A lone arginine stands among the glutamates and aspartates of a helical site on the target, a carboxymuconolactone decarboxylase family protein from Flavobacteriaceae. The binder is a nanobody. All structures and binding outcomes here are computed predictions, not measurements.

Target sequence: MKLKTIRLIITLFIAANLSVFAQTESEELSPEEYSIARISAATAKGDLETLEDALHEGLDNGLSINKIKEELVHLYAYCGFPRSLMAINTLTEVLEDRKDRGIKDETGEKPTDLKNGDKYEIGKEVLAELSGVENRPKAAYAKTVPIIEVFLKEHLFADIFKRGVLSFKEREIATVAALLTMGDLAPMAKGHMNISMRLGVSQSHYSLCNPD

Starting nanobody: EVQLVESGGGLVEAGGSLRLSCVASGLTLDLYLMAWFRQVPGQEREFVSHIIVSNGKTYYADSVKGRFTISRDNAKNAMYLQMNELKPDDTAVYYCAARRRLLGFLSSRGPRYFWGQGTQVTVSS

Structure prediction before any mutation:
């Protein structure tokens, strides 16, 4: 499936659900969660025009500045530093534009420092909480390149995930949107969709994103 | 070099209308956000309106919504502010401003505006 087709599916799902499918109160994405997904998709695509609009929308929908900052920090682990840094520069322009217009955006909660402890074990605990599976067997990539599994545990699941500001559910919404947008990552996207459903994203949300 | 030249200011009675013009040289409008700000002596400069020239999207300060309309004419490299239903509180020096819209390709200290010299608008009761 082409990358533009994946973006269209995500966009059409979001647009189609604004008024017609918003029936189950607790199972739908909130306006903030929807904006997190849209910001993530635009960031992963490198579509800075769409990202500009999504950032304004997210702030208008009640996302704090610190939640958006944290989302862009989170996303470098999936999209790479170039996509994340270009998105952060775009956020800088959006925030200055809103300041020039006299708009007062909420700063939000500050991230927390990772507490003392074994970062690898902290990362294992985070991954177990996300997946619901303790003591996962080592993946083939971890046998071939052991250091990458250490970086996943100590950095992604500890240094990044334990910063707070975004809940694990919010982080997984961003991750799924990024992976679907990047394309050709279906096994990883499916795994993260399952994680997001454990964390409270409804299955009906993803049924519309997975046309035959 | 970039130059912005305002015109169309003047004295008008309350309820009247004025049209401000800003003619740009040294820039291609399509690459810019074009804006109007205003300033009353002793107060900070206040945002009035802007237009993103490439897509035509506009924004207005709440105090002017429904009364003021920003527009552009790319052929004349010009931006306009139509001001209707003017109030004494609209009395100020109006500044045309422009900034390059780079969407994060140039990450410096934030956007830099080029400014016009300003044109006085006075609304009498």
């Amino acid at each position: 499936m082409k990358l533009k087709t994946i973006r269209l599916i995500i966009t059409l799902f979001i647009a189609a659900n604004l008024s017609v499918f918003a029936q189950t109160e607790s199972e739908e994405l909130s306006p903030e969660e929807y904006s997190i997904a849209r910001i993530s998709a635009a960031t992963a695509k490198g579509d800075l025009e769409t990202l500009e609009d999504a950032l304004h929308e997210g702030l208008d929908n009640g996302l704090s500045i610190n939640k958006i900052k944290e989302e862009l920090v989170h996303l470098y682990a999936y999209c790479g530093f170039p996509r994340s840094l270009m998105a952060i520069n775009t956020l800088t322009e959006v925030l200055e534009d809103r300041k020039d217009r006299g708009i007062k955006d909420e700063t939000g909660e500050k991230p927390t420092d990772l507490k003392n402890g074994d970062k690898y074990e902290i990362g294992k605990e985070v991954l177990a909480e996300l997946s619901g599976v303790e003591n996962r067997p080592k993946a083939a990539y971890a046998k071939t390149v052991p250091i990458i599994e250490v970086f996943l545990k100590e950095h992604l699941f500890a240094d990044i995930f334990k910063r707070g500001v975004l809940s694990f559910k919010e982080r997984e919404i961003a991750t799924v949107a990024a992976l679907l947008t990047m394309g050709d990552l279906a096994p990883m996207a499916k795994g993260h969709m399952n994680i997001s459903m454990r964390l409270g994203v409804s299955q009906s949300h993803y049924s519309l994103c997975n046309p035959d | 070099e970039v130059q912005l030249v305002e015109s169309g200011g003047g004295l008008v009675e309350a309820g009247g209308s004025l049209r401000l013009s800003c003619v740009a040289s040294g820039l291609t409008l399509d690459l810019y956000l074009m804006a109007w700000f205003r300033q009353v002596p002793g107060q900070e400069r206040e945002f009035v309106s802007h237009i993103i020239v490439s897509n035509g999207k506009t924004y207005y300060a709440d105090s002017v919504k429904g009364r003021f309309t920003i527009s552009r004419d790319n052929a004349k490299n010009a931006m306009y502010l139509q001001m209707n239903e003017l109030k004494p509180d609209d009395t100020a020096v109006y500044y045309c401003a422009a900034r390059r819209r780079l969407l994060g390709f140039l990450s410096s200290r934030g956007p830099r505006y080029f400014w016009g010299q300003g044109t006085q608008v006075t609304v009498s009761s």

Numbering is sequential along each chain, not by an antibody scheme. The starting design is the first lead.

## Candidate 1

What follows from H to W at position 50 and G to H at position 104?

Result: Predicted binding is far worse. Originally, H50 in CDR2 grazes target D97 and R101, and G104 in CDR3 grazes target M86, N89 and T90. Both replacements are larger, but the candidate cannot be placed reliably, so crowding is only a guess.

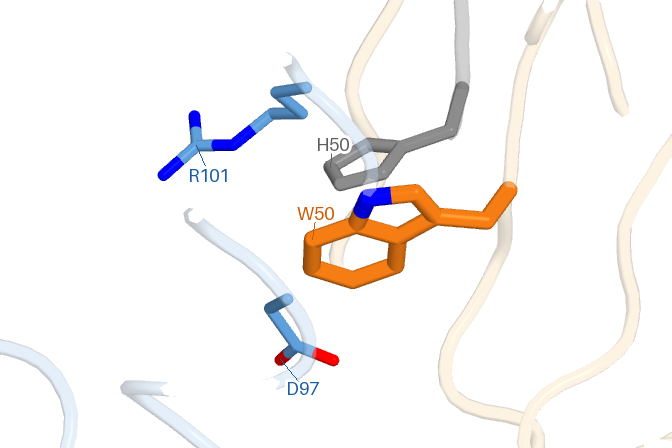
H to W at position 50 near target D97 and R101, with the old side chain gray, the new one orange and target residues blue. Throughout, dashed lines are the polar contacts of just the one model drawn; the discussion ignores those that don't recur across predictions.

## Candidate 2

How does CDR3 respond to R to N at position 99 and S to D at position 107?

Result: The candidate scores below the current lead. R99 lightly touches target D97, and S107 target N89; where their replacements sit is uncertain. Removing a positive charge and adding a negative one plausibly suits this acidic surface poorly.

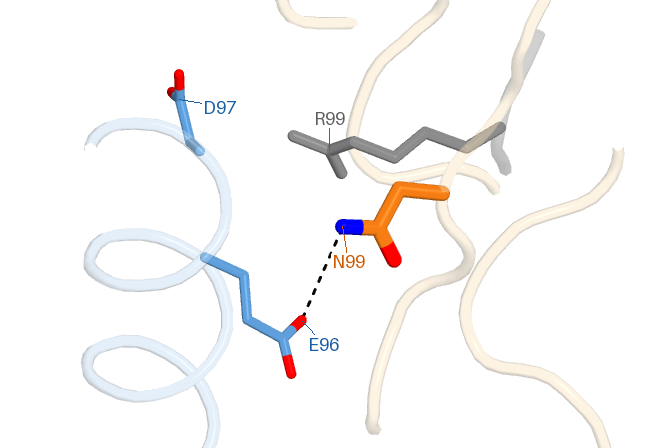
R to N at position 99, with target E96 and D97.

## Candidate 3

What does L to S at position 33 do in CDR1?

Result: It is predicted to diminish binding. L33 has no consistent target contact and the candidate has no dependable pose, so contacts do not explain the loss.

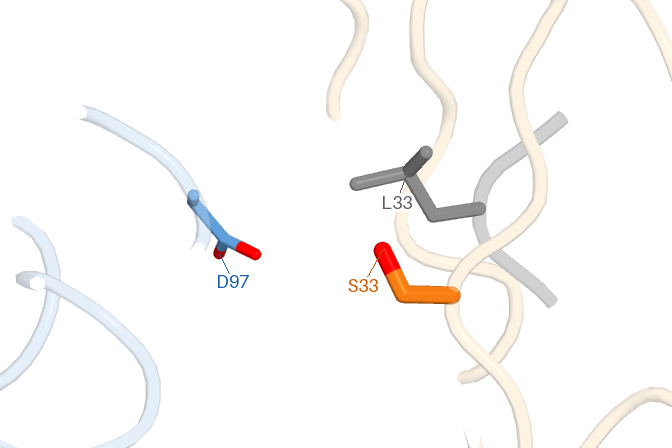
L to S at position 33, with target D97.

## Candidate 4

What about K to R at position 57 with S to L at position 107?

Result: Predicted binding is essentially unchanged, and the current lead stays. In CDR2, arginine preserves lysine's salt bridge to target D53, suggesting that either positive side chain serves. Position 107 loses its faint touch on target N89, while binder R101 gains a bridge to target E93.

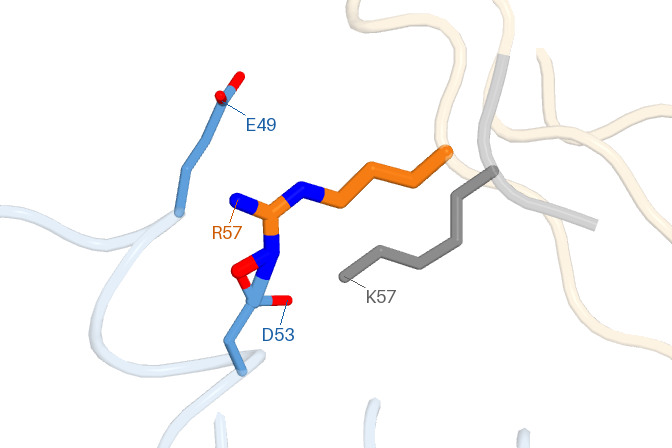
K to R at position 57, with target E49 and D53.

## Candidate 5

How do L to R at position 103 and G to F at position 104 fare?

Result: The modelled interface improves, and both mutations carry forward. L103 rests against target L48 and E52; arginine keeps the first contact and forms a salt bridge at the second, as suits a long chain with a charged tip. F104 makes no stable target contact. Nearby, binder R101 gains a bridge to target E93, and binder L102 settles against target N89 and E93. This comparison cannot divide the credit.

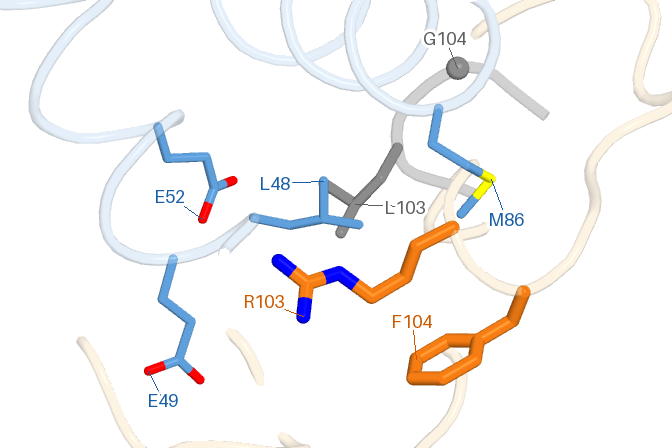
L to R at position 103 and G to F at position 104 near target L48, E49, E52 and M86, with the old binder laid onto the new pose.

## Candidate 6

What happens when H to W at position 50 accompanies Y to Q at position 59?

Result: A much weaker binder is expected. In the current lead, H50 lies against target D97 and Y59 against target R101; the candidate has no trustworthy placement. Both candidates with W50 fall steeply, which implicates its bulk without isolating it.

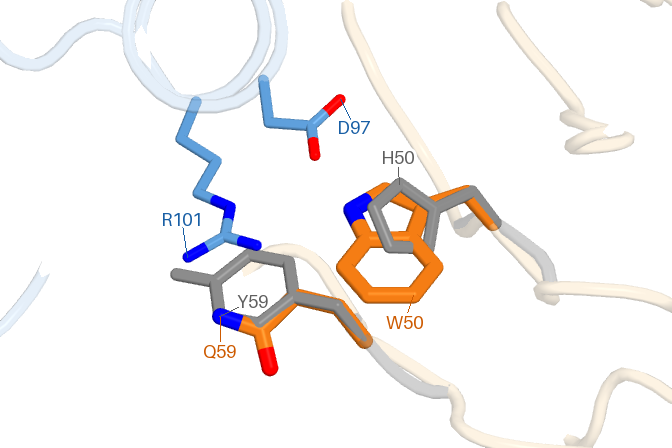
H to W at position 50 and Y to Q at position 59 near target D97 and R101, with the candidate laid onto the earlier pose.

## Candidate 7

What comes of K to R at position 57 with R to L at position 103?

Result: The modelled interface deteriorates sharply. R57 retains the bridge to target D53. L103 meets target L48 and E93 but cannot bridge to E52, and binder L102 and P111 each lose some packing. Since R57 seems tolerated in candidate 4, position 103 is the likelier cause.

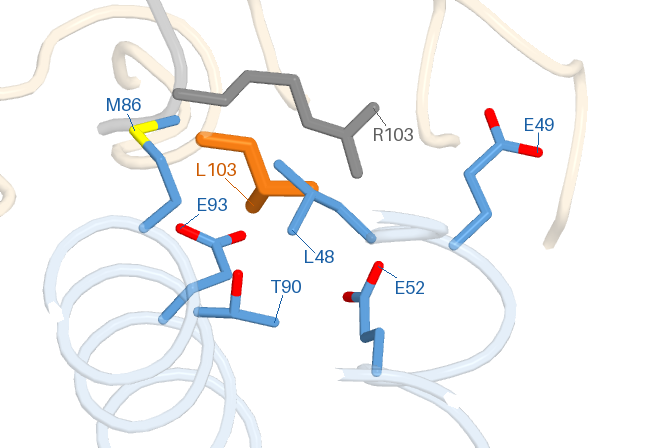
R to L at position 103, with target L48, E52 and E93.

## Candidate 8

What is the effect of R to N at position 101 in CDR3?

Result: The nanobody is predicted to bind worse. Its arginine bridges to target E52 and E93, whereas the shorter, neutral asparagine only brushes E93. Binder P111 and Y113 also lose packing. Reach and charge both appear useful here.

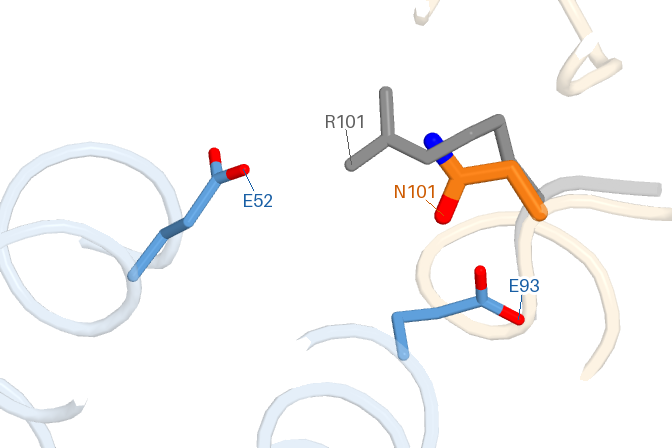
R to N at position 101, with target E52 and E93.

## Candidate 9

How do R to Y at position 103 and L to M at position 106 compare with the current lead?

Result: The pair scores below it. Tyrosine keeps contact with target L48 but gives up the E52 bridge. M106 sits more firmly on target M86 than leucine does, and binder R99 gains a bridge to target D100, apparently without compensating.

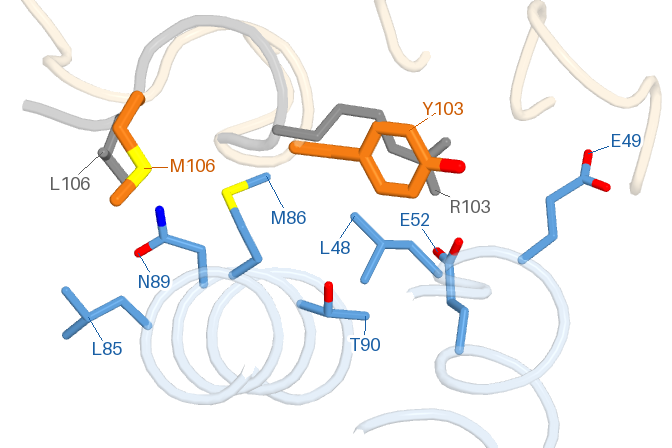
R to Y at position 103 and L to M at position 106, with target L48, E52, M86 and N89.

## Candidate 10

What follows from R to K at position 99 and R to I at position 103?

Result: Together they are predicted to diminish binding. Position 99 switches its salt bridge from target D97 to E96. I103 lies against target L48 and M86 without the E52 bridge, and binder P111 loses its packing against target T92 and E96. New contacts from binder L106 and R112 seem insufficient to offset this.

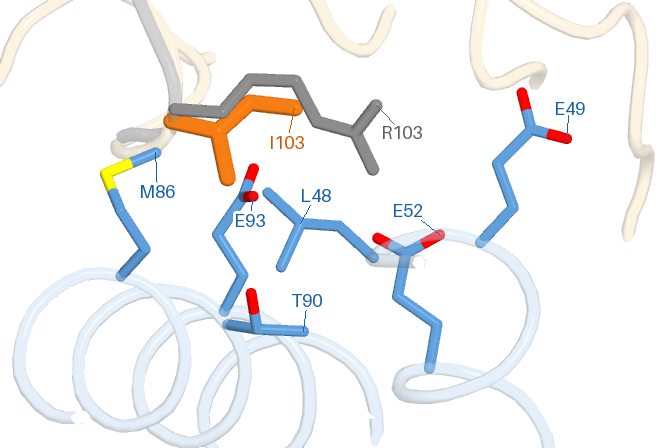
R to I at position 103, with target L48, E52 and M86.

## Candidate 11

What do P to I at position 111 and Y to H at position 113 do late in CDR3?

Result: They are predicted to boost binding, and both join the current lead. I111 keeps proline's contacts with target T92 and E96 and adds E93, perhaps because its branched chain covers more of the helix. H113 retains tyrosine's hydrogen bond to target D100 but not its packing. Neither mutation is tested alone.

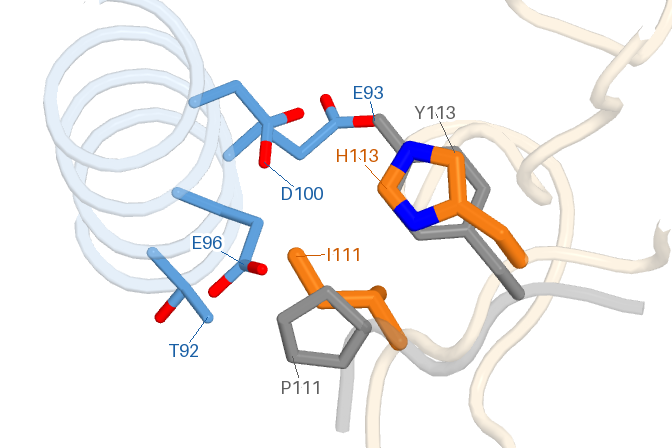
P to I at position 111 and Y to H at position 113, with target T92, E93, E96 and D100.

## Candidate 12

What does R to L at position 103 do by itself?

Result: The candidate is expected to be a weaker binder. In the current lead, R103 touches target L48 and now bridges to E49. Leucine contacts target L48, T90 and E93 but offers no charge, suggesting that hydrophobic packing alone is a poorer match.

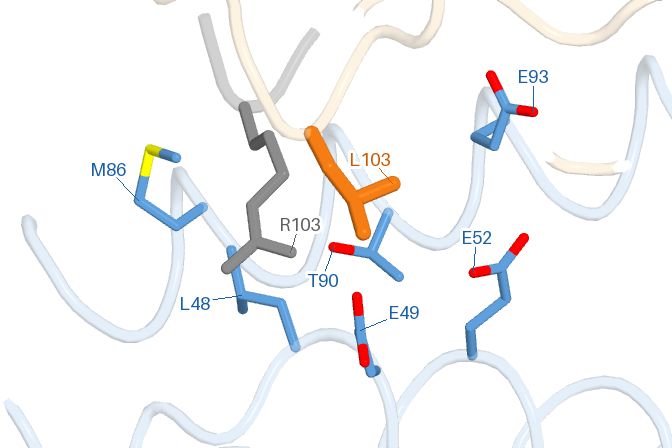
R to L at position 103, with target L48, E49, T90 and E93.

## Candidate 13

How do L to H at position 33 and Y to W at position 59 fare?

Result: The modelled interface deteriorates. Position 33 trades a glancing contact with target D97 for one with E93, while W59, like tyrosine, leans on target R101. Binder R99 changes partners and I111 loses its packing on target T92, but no clear cause emerges.

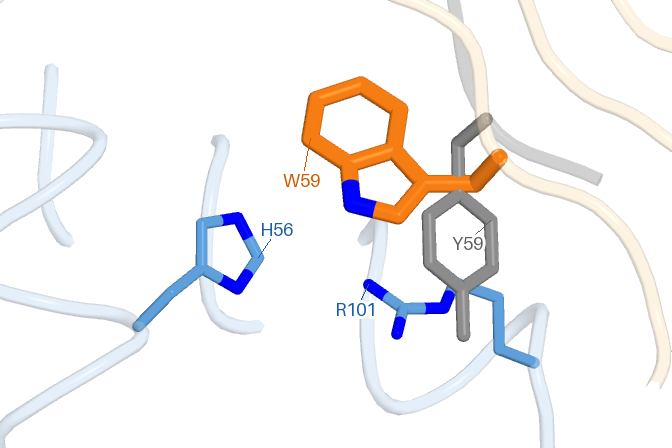
Y to W at position 59, with target H56 and R101.

## Candidate 14

What is the effect of I to K at position 52 in CDR2?

Result: The candidate is predicted to bind better and becomes the current lead. Isoleucine scarcely reaches target E52; lysine lies along it and bridges to both target E52 and D97. Placing a positive charge between these carboxylates seems to outweigh the bridges lost as binder R99, R101 and R103 readjust.

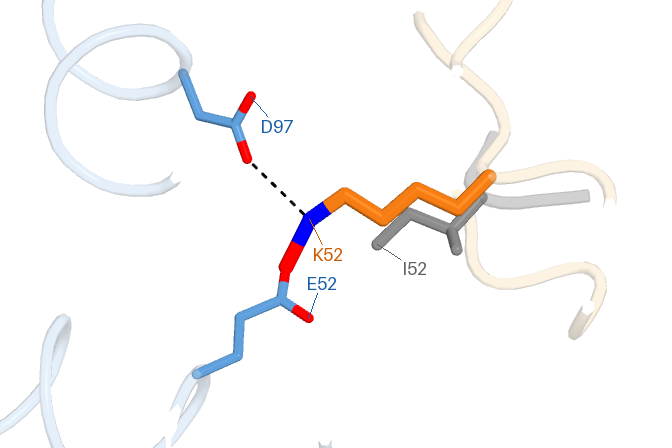
I to K at position 52, with target E52 and D97.

## Candidate 15

What about H to Y at position 50 with R to W at position 101?

Result: This scores far below the current lead. Y50 turns a light touch on target D97 into packing and a hydrogen bond. W101 still lies against target E93, but a hydrogen bond replaces the salt bridge. Lost charge would agree with candidate 8, though bulk at position 50 may contribute.

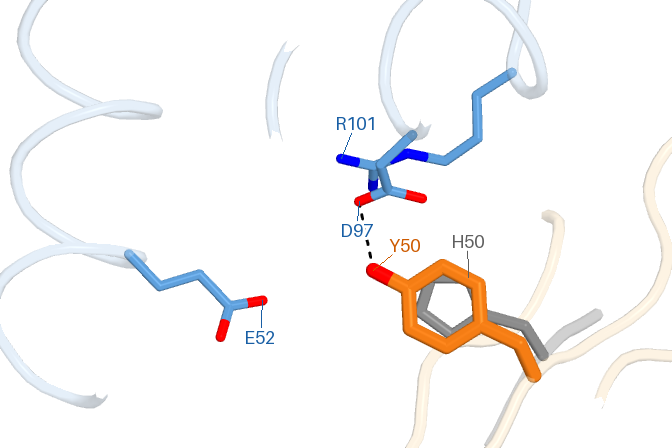
H to Y at position 50, with target E52, D97 and R101.

## Candidate 16

What happens with F to G at position 104 and S to T at position 107?

Result: Predicted binding is worse. Neither original residue holds a target contact, nor does T107, and G104 only skims target M86. Binder I111 loses its packing on target E93, hinting at an indirect effect.

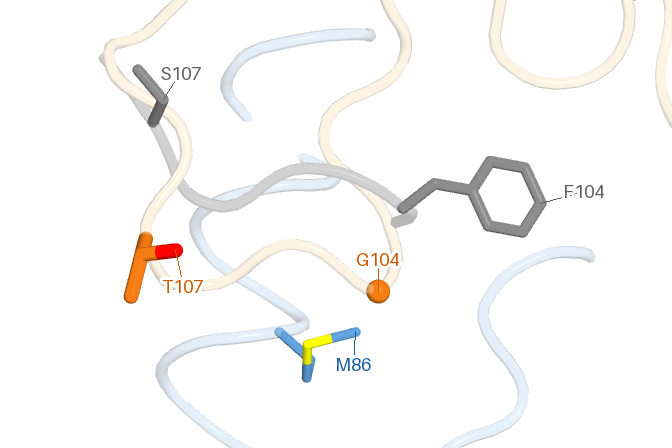
F to G at position 104 and S to T at position 107, with target M86.

## Candidate 17

What does F to G at position 104 do alone?

Result: A weaker binder is expected. Glycine adds only faint contacts with target M86 and N89, while binder K52, R103 and I111 lose packing on target E52, L48 and E93, respectively. Phenylalanine may therefore support a loop shape that flexible glycine does not hold.

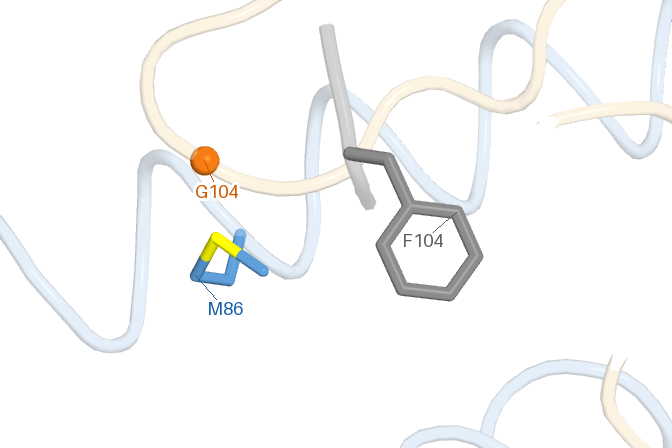
F to G at position 104 near target M86, with the old binder laid onto the new pose.

## What the target favors

Candidate 14 is the best overall and is predicted to bind far better than the start. It carries I to K at position 52, L to R at position 103, G to F at position 104, P to I at position 111 and Y to H at position 113.

Final nanobody: EVQLVESGGGLVEAGGSLRLSCVASGLTLDLYLMAWFRQVPGQEREFVSHIKVSNGKTYYADSVKGRFTISRDNAKNAMYLQMNELKPDDTAVYYCAARRRLRFFLSSRGIRHFWGQGTQVTVSS

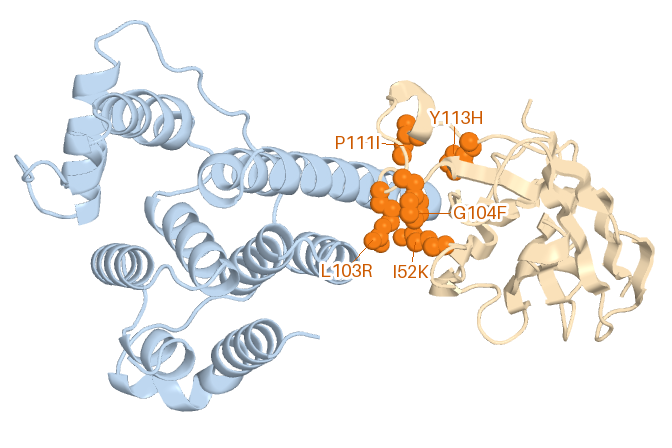
The final complex, with the target pale blue, the binder pale orange and side chains that differ from the start as orange spheres.

The predictions favor long, positive side chains facing the target's acids: binder K52 at target E52 and D97, K57 at target D53, R99 at target D97 and D100, and R101 at target E93. At position 103, beside target L48, they prefer arginine, although its salt bridge is absent from the final model.

Packing surrounds these charges. Binder F37, F47 and Y59 supply aromatic rings around target D100 and R101, while aliphatic L102, L106 and I111 cover the target's stretch from M86 to E96. Binder N55 and H113 add hydrogen bonds to target E49 and D100, respectively, and F104 appears to help indirectly.

The predictions disfavor neutral replacements at binder positions 101 and 103, glycine at 104 and serine at 33. Larger rings at 50 and added negative charge also look unfavorable, though that evidence comes only from paired mutations.